The target was the gamma subunit of mitochondrial ATP synthase (ATPC) from Arabidopsis thaliana. Its binding site combined an exposed strand edge with a neighbouring helix and the loop that follows it. The binder was a 124-residue nanobody.

Target sequence: ISTQVVRNRMKSVKNIQKITKAMKMVAASKLRAVQGRAENSRGLWQPFTALLGDNPSIDVKKSVVVTLSSDKGLCGGINSTVVKVSRALYKLNAGPEKEVQFVIVGEKAKAIMFRDSKNDIVLSVTELNKNPLNYAQVSVLADDILKNVEFDALRIVYNKFHSVVAFLPTVSTVLSPEIIEKESEIGGKLGELDSYEIEGGETKGEILQNLAEFQFSCVMFNAVLENACSEMGARMSAMDSSSRNAGEMLDRLTLTYNRTRQASITTELIEIISGASALEAAK

Starting nanobody: EVQLVESGGGVVQPGRSLRLSCAASGFTFSDYAMHWVRQAPGKGLEWIGNIYYSGSTFYNPSLKSLVTISRDDSTNTLYLQMNSLRAEDTAIYYCARLPKYFTWSGTRLSFDYWGKGTLVTVSS

Modelled complex:
Amino acid sequence: ISTQVVRNRMKSVKNIQKITKAMKMVAASKLRAVQGRAENSRGLWQPFTALLGDNPSIDVKKSVVVTLSSDKGLCGGINSTVVKVSRALYKLNAGPEKEVQFVIVGEKAKAIMFRDSKNDIVLSVTELNKNPLNYAQVSVLADDILKNVEFDALRIVYNKFHSVVAFLPTVSTVLSPEIIEKESEIGGKLGELDSYEIEGGETKGEILQNLAEFQFSCVMFNAVLENACSEMGARMSAMDSSSRNAGEMLDRLTLTYNRTRQASITTELIEIISGASALEAAK
Amino acid sequence: EVQLVESGGGVVQPGRSLRLSCAASGFTFSDYAMHWVRQAPGKGLEWIGNIYYSGSTFYNPSLKSLVTISRDDSTNTLYLQMNSLRAEDTAIYYCARLPKYFTWSGTRLSFDYWGKGTLVTVSS
């Protein structure tokens, strides 16, 4: 192996290390920008979920699985994990007279799922992160889903953020106003709403519709923020590993370069000494 | 080949009711969700509501008490019933088809086919 070949490899590895370090720093900056917002959004929906129910096993005729993924790769297993959970939900909820459809958010889950689930996909969402994420933009998406996708239960699959090294695949379930009202009539937790409705002047149906719409947009907002945090955290980890591996490779190449260079110098000196010895012997 | 033709527009007095029709051809009407949208003079498009192939409807909250959307799959016809009409309801009314698979790209859904529109004028 020539010293020039080793030097060229070192230059390439240095460039890779530089690029992955930069990508790590960008991901870290983006994570800091969104992490606080994700954490702040977690608590807003718990009282509504407690009141409206969070029965993920409820047996309904129409299920929609919202699969949250990233538009860009290099974020570990974030995207494959949500696809795996989404497919499991399909198997659990599909059957005779039971329909399951997918809403795909992000290019990565779309690419995977278009191969074998294309006929079950009703909506593909891209460029959600093109602008900074805010409640207004996510609520527009939520409204468009409500207007254009029929469901009895909607199951949002995302990676809940815990840390740069820990993500939890999570399913949040939101029920349609019709299903919430039906469960209320069976004597569930929603029976308490009947007393409030009498005093408010609005019908139970109108109140449930407004609450369900608000719940959905809030759960979607949190899920999108959580998944964005998990994406950035996973990307930081992936880039850190790549940069570290590049650094280790650079260390090995440096040793090889030094050994090759020393061997080349030693060979030249032996030839000079050998030639000098031959000339002395000829005297 | 896909066609959507609205009809039933015209001049109507405030407080009266009007029923618009949208005749669909060139596709399997019963497979598609259909929408109504309107555009008042000098204003942008305003979404009125939809009806799914199952018959379920969803309405713009500001118009919910004033409109009813229905469909007749045997005649391939979409209907918009409007009650208690006001001068501000003066607009061109369009029916629109939502494709079976659609995309969302940061701002808006795209309808793939629109009708020509029918003008409704609410005046004394």

All structures and binding outcomes were computed, not measured. Numbering is sequential along each chain and follows no antibody scheme.

Initially, CDR3 residues F102 and W104 formed backbone hydrogen bonds along target V122–T126, and W104 rested against target V125, L128, V140 and L141. CDR2 mainly engaged target L146–E150. Each round modified the best design so far, termed the baseline.

## Round 1

With T103->R and R108->K in CDR3, binding was predicted to be poorer. Binder T103 had only grazed target L123 and S124, and R108 had no stable partner. The variant could not be placed reliably, so contacts did not explain the decline. Neither replacement was kept.

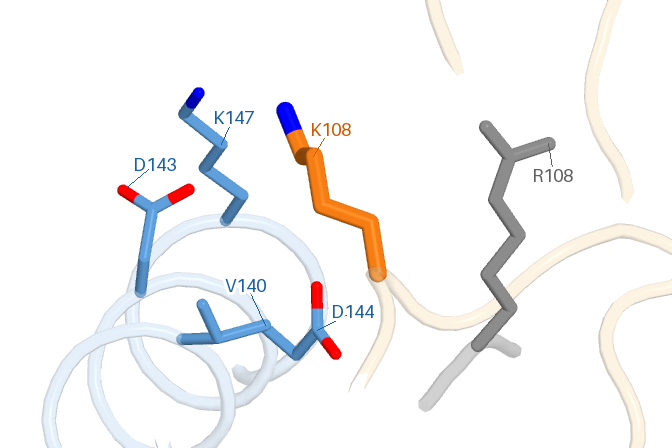
R108->K near target V140, D143, D144 and K147, with the old side chain gray, the new one orange and target residues blue. Only one of the repeated predictions is pictured each time, with dashes for its possible hydrogen bonds; a bond that most other predictions lack is treated as absent in the text.

## Round 2

When CDR3 took on F102->Y and L109->M, predicted engagement was preserved. The added hydroxyl allowed a hydrogen bond to target D144, and the pose shifted, moving this residue's backbone pairing from target V122 and S124 to S124 and T126. Binder M109 touched target D144 but no longer N148. Binder Y52 and Y53 lost hydrogen bonds, perhaps offsetting the gains. The baseline stood.

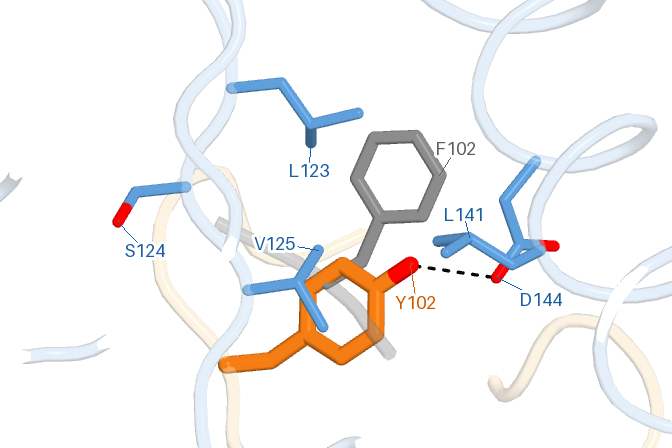
F102->Y near target L123, S124, V125 and D144, with the old binder overlaid on the new pose.

## Round 3

The variant carrying R97->K and T103->S in CDR3 was modelled as binding more strongly than the baseline. Serine hydrogen-bonded to target S124, which threonine had merely brushed, while position 97 made no lasting contact in either form. A small polar residue plausibly suited the strand, although the replacements were not tested separately. Both were carried forward.

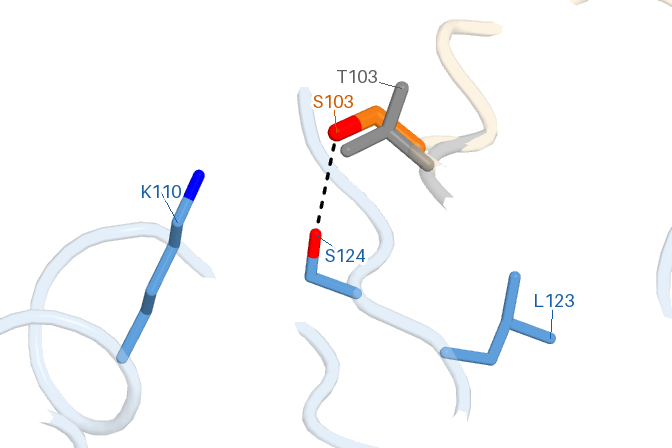
T103->S beside target K110, L123 and S124.

## Round 4

For Y101->I, S105->Q and L109->H in CDR3, the computed verdict was severe impairment. Binder Y101 had lain against target I121 and V122, S105 had skimmed T126, and L109 had contacted D144. No dependable pose emerged. Lost aromatic packing may have contributed, but no single replacement could be blamed, and all were discarded.

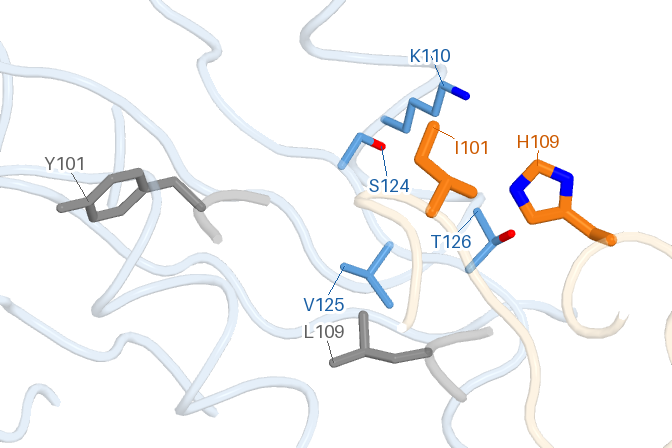
Y101->I and L109->H with target K110 and S124–T126, the old binder overlaid on the new pose.

## Round 5

There was reason to expect that K100->R with F102->Y made binding much weaker. In CDR3, K100 had lightly touched target V122, while F102 had contacted L123, S124 and N148. The variant's pose was uncertain. Because Y102 had been tolerated earlier, suspicion fell on the arginine or the combination. The baseline was retained.

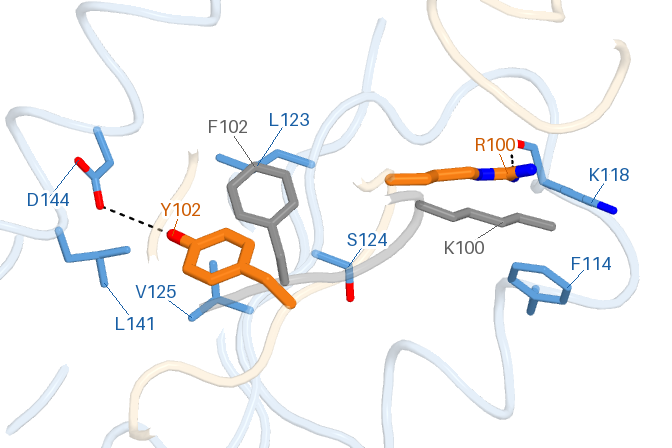
F102->Y and K100->R with target F114, K118, S124 and D144, the old binder overlaid on the new pose.

## Round 6

With S54->R in CDR2 and F102->Y in CDR3, binding was predicted to be comparable. Binder S54 had hydrogen-bonded to target E150; arginine formed salt bridges with E99 and E150 but approached the target's positive K62. Binder Y102 again paired with target S124 and T126 in a shifted pose. Charge repulsion and lost contacts elsewhere may have cancelled the gains, and neither replacement was adopted.

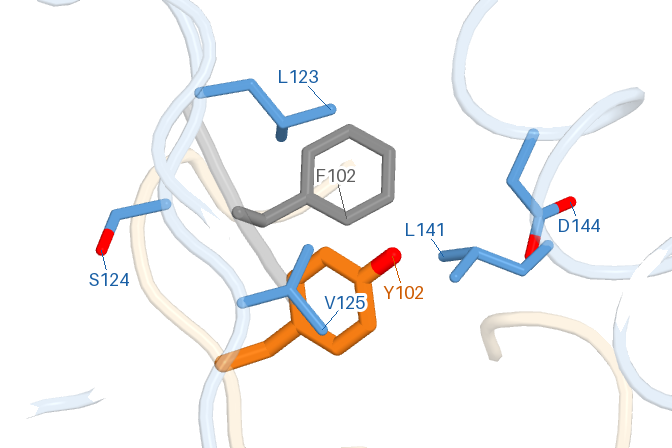
F102->Y among target L123–V125, L141 and D144, with the old binder overlaid on the new pose.

## Round 7

When the binder took on A33->S in CDR1 and K97->R, L98->F and F102->Y in CDR3, predicted engagement was enhanced. Serine hydrogen-bonded to target N148, where alanine had made no stable contact. The larger F98 extended packing from target N148 to L123 and D144. Binder Y102 bonded to target D144 and paired with S124 and T126 as the pose shifted, while the restored R97 had no steady partner.

Y102 had brought no improvement in earlier combinations, suggesting that the shifted pose benefited from added support around target N148. All four replacements entered the baseline.

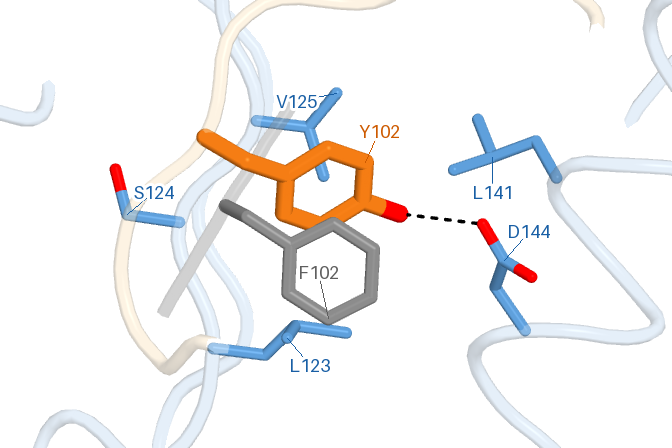
F102->Y beside target L123, V125 and D144, with the old binder overlaid on the new pose.

## Round 8

The F98->Y variant was modelled as binding more weakly than the baseline. The CDR3 ring still met target L123, D144 and N148, but binder S33 lost packing against N148, as did H35 and Y52 against target K147. The extra hydroxyl apparently disturbed a close fit. Phenylalanine stayed.

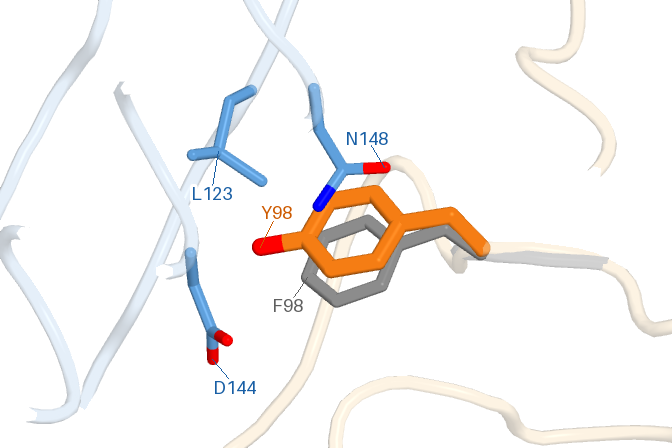
F98->Y among target L123, D144 and N148.

## Round 9

For Y53->F and F58->Q in CDR2, the computed verdict was probable impairment. Without its hydroxyl, residue 53 still touched target V122 but lost the hydrogen bond to Q101. Residue 58 exchanged aromatic packing against target K147 for a bond to the L146 backbone. Either loss could have mattered, and the pair was dropped.

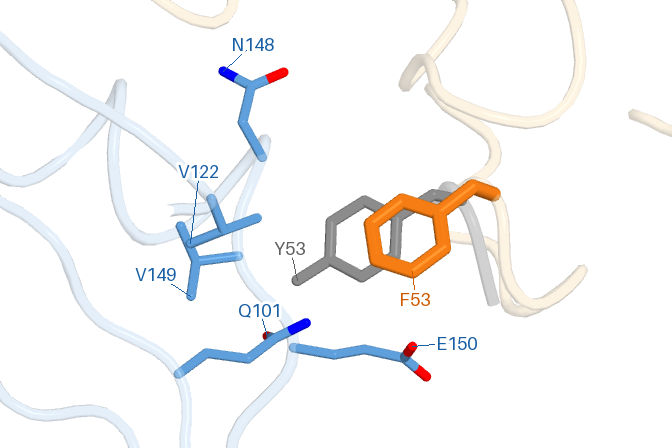
Y53->F near target Q101, V122 and N148–E150.

## Round 10

There was reason to expect that S33->Q in CDR1 with Y113->V in CDR3 made binding far weaker. Glutamine scarcely engaged target N148, with which serine had hydrogen-bonded. Binder H35 lost its contacts with target K147 and N148, and framework W47 also left K147. Position 113 had no stable contact in either form, so crowding by the longer glutamine seemed the likelier cause. Neither was kept.

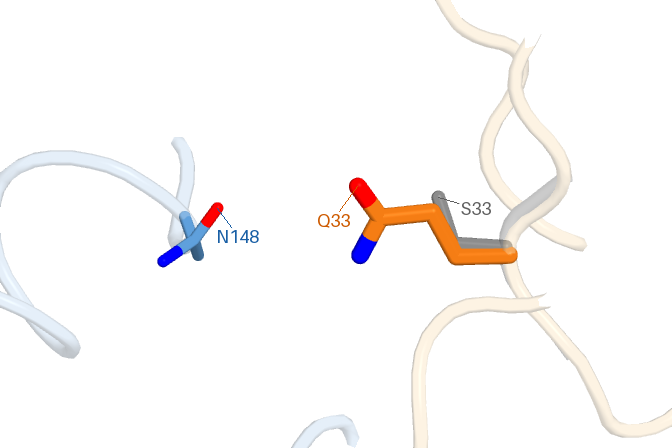
S33->Q beside target N148, with the old binder overlaid on the new pose.

## Round 11

With S33->A, F98->L and S105->P, binding was predicted to be much poorer. The reversions removed the CDR1 hydroxyl facing target N148 and the CDR3 ring covering L123, D144 and N148. Binder S105 had no steady contact, but proline could have constrained CDR3. Without a reliable pose, these explanations remained tentative. The baseline stood.

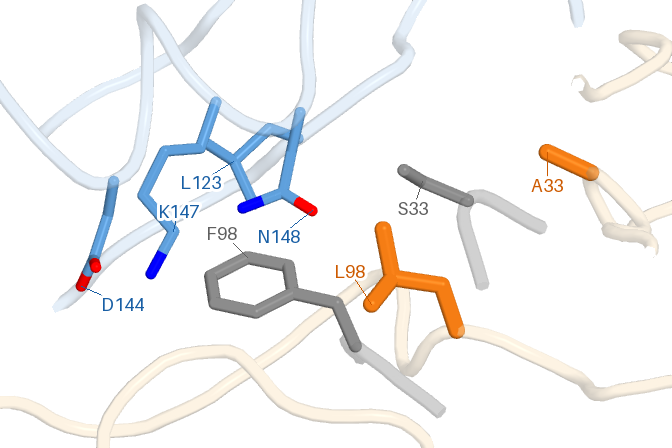
F98->L and S33->A near target L123, D144, K147 and N148.

## Round 12

When the binder took on S33->T, Y53->H and L109->E, one in each CDR, predicted engagement was enhanced. Threonine, still small and polar, sat against target N148 and hydrogen-bonded to its backbone. Histidine only grazed target Q101, giving up tyrosine's bond there and its packing against V122. Residue 109 lost its backbone bond to target D144. These contacts did not readily explain the gain, but all three replacements were carried forward.

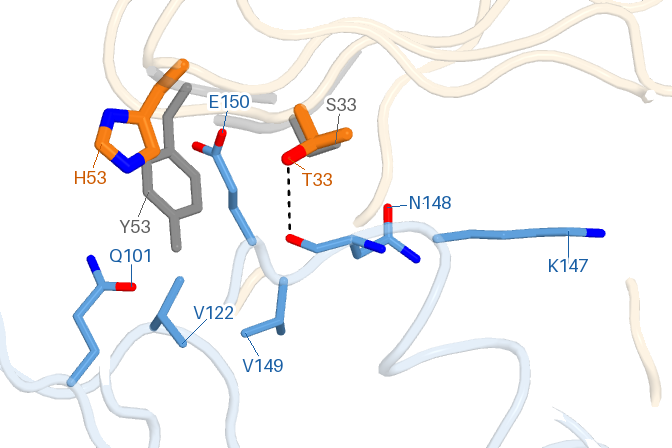
Y53->H and S33->T near target Q101, V122 and K147–E150.

## Round 13

The variant carrying H53->Y and Y113->V was modelled as binding on par with the baseline. Tyrosine regained its contacts with target Q101 and V122 without evident benefit, and position 113 still lacked a stable partner. Tolerance of valine here further implicated Q33 in round 10. The baseline was unchanged.

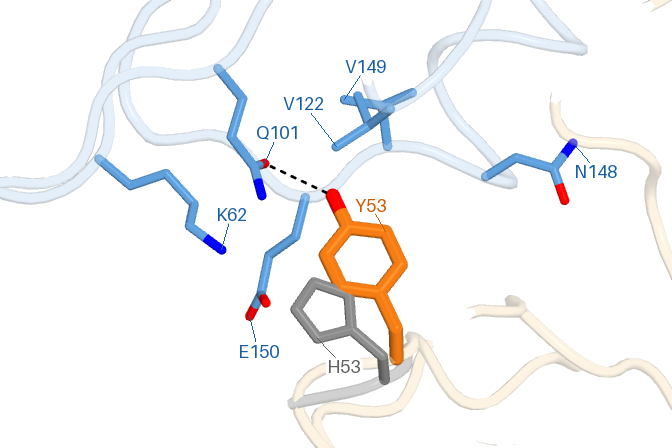
H53->Y near target K62, Q101, V122 and E150.

## Round 14

For S30->D in CDR1 and H53->R in CDR2, the computed verdict was no change. Neither residue at position 30 held a target contact, and arginine only skimmed target Q101 and V122, much as histidine had skimmed Q101. Both positions appeared peripheral enough to accept a charge. Neither replacement was adopted.

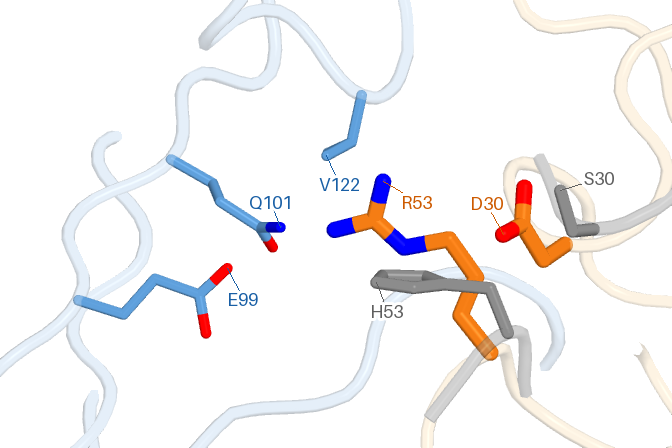
H53->R and S30->D with target E99, Q101 and V122.

## Final design and target preferences

The best design came from round 12 and carried A33->T, Y53->H, L98->F, F102->Y, T103->S and L109->E relative to the start. It was predicted to bind far better than the starting nanobody, with moderate confidence in the modelled interface.

Final nanobody: EVQLVESGGGVVQPGRSLRLSCAASGFTFSDYTMHWVRQAPGKGLEWIGNIYHSGSTFYNPSLKSLVTISRDDSTNTLYLQMNSLRAEDTAIYYCARFPKYYSWSGTRESFDYWGKGTLVTVSS

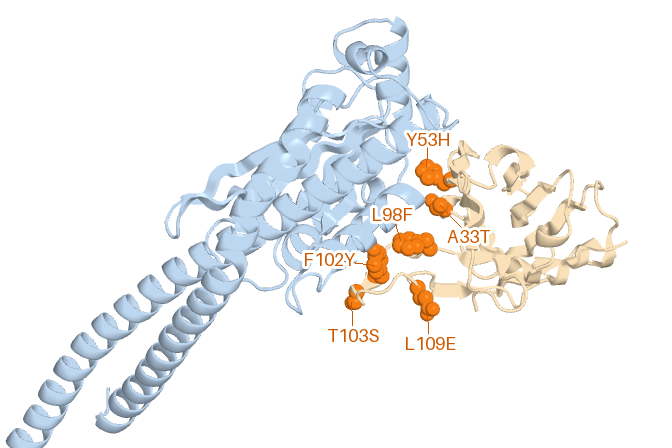
The final complex, with the target pale blue, the binder pale orange and side chains differing from the start as orange spheres.

The predictions favored a CDR3 whose backbone, at K100, Y102 and W104, paired with target S124 and T126. Aromatic side chains supported this pairing: binder F98 covered target L123, D144 and N148, Y102 offered a hydroxyl to D144, and W104, never varied, occupied the hydrophobic patch around target V125, L128, V140 and L141. Small hydroxyl-bearing residues were favored at binder positions 33 and 103, facing target N148 and the strand, respectively. Binder H35, W47, Y52 and F58 surrounded target K147, while S54 and S56 hydrogen-bonded to E150.

Binder positions 30, 53 and 113 appeared comparatively permissive. The predictions disfavored tyrosine at 98 and, on less direct evidence from combined replacements, long side chains at 33 or 103, arginine at 100, glutamine or proline at 105, and loss of the aromatic rings at 58, 98 or 101.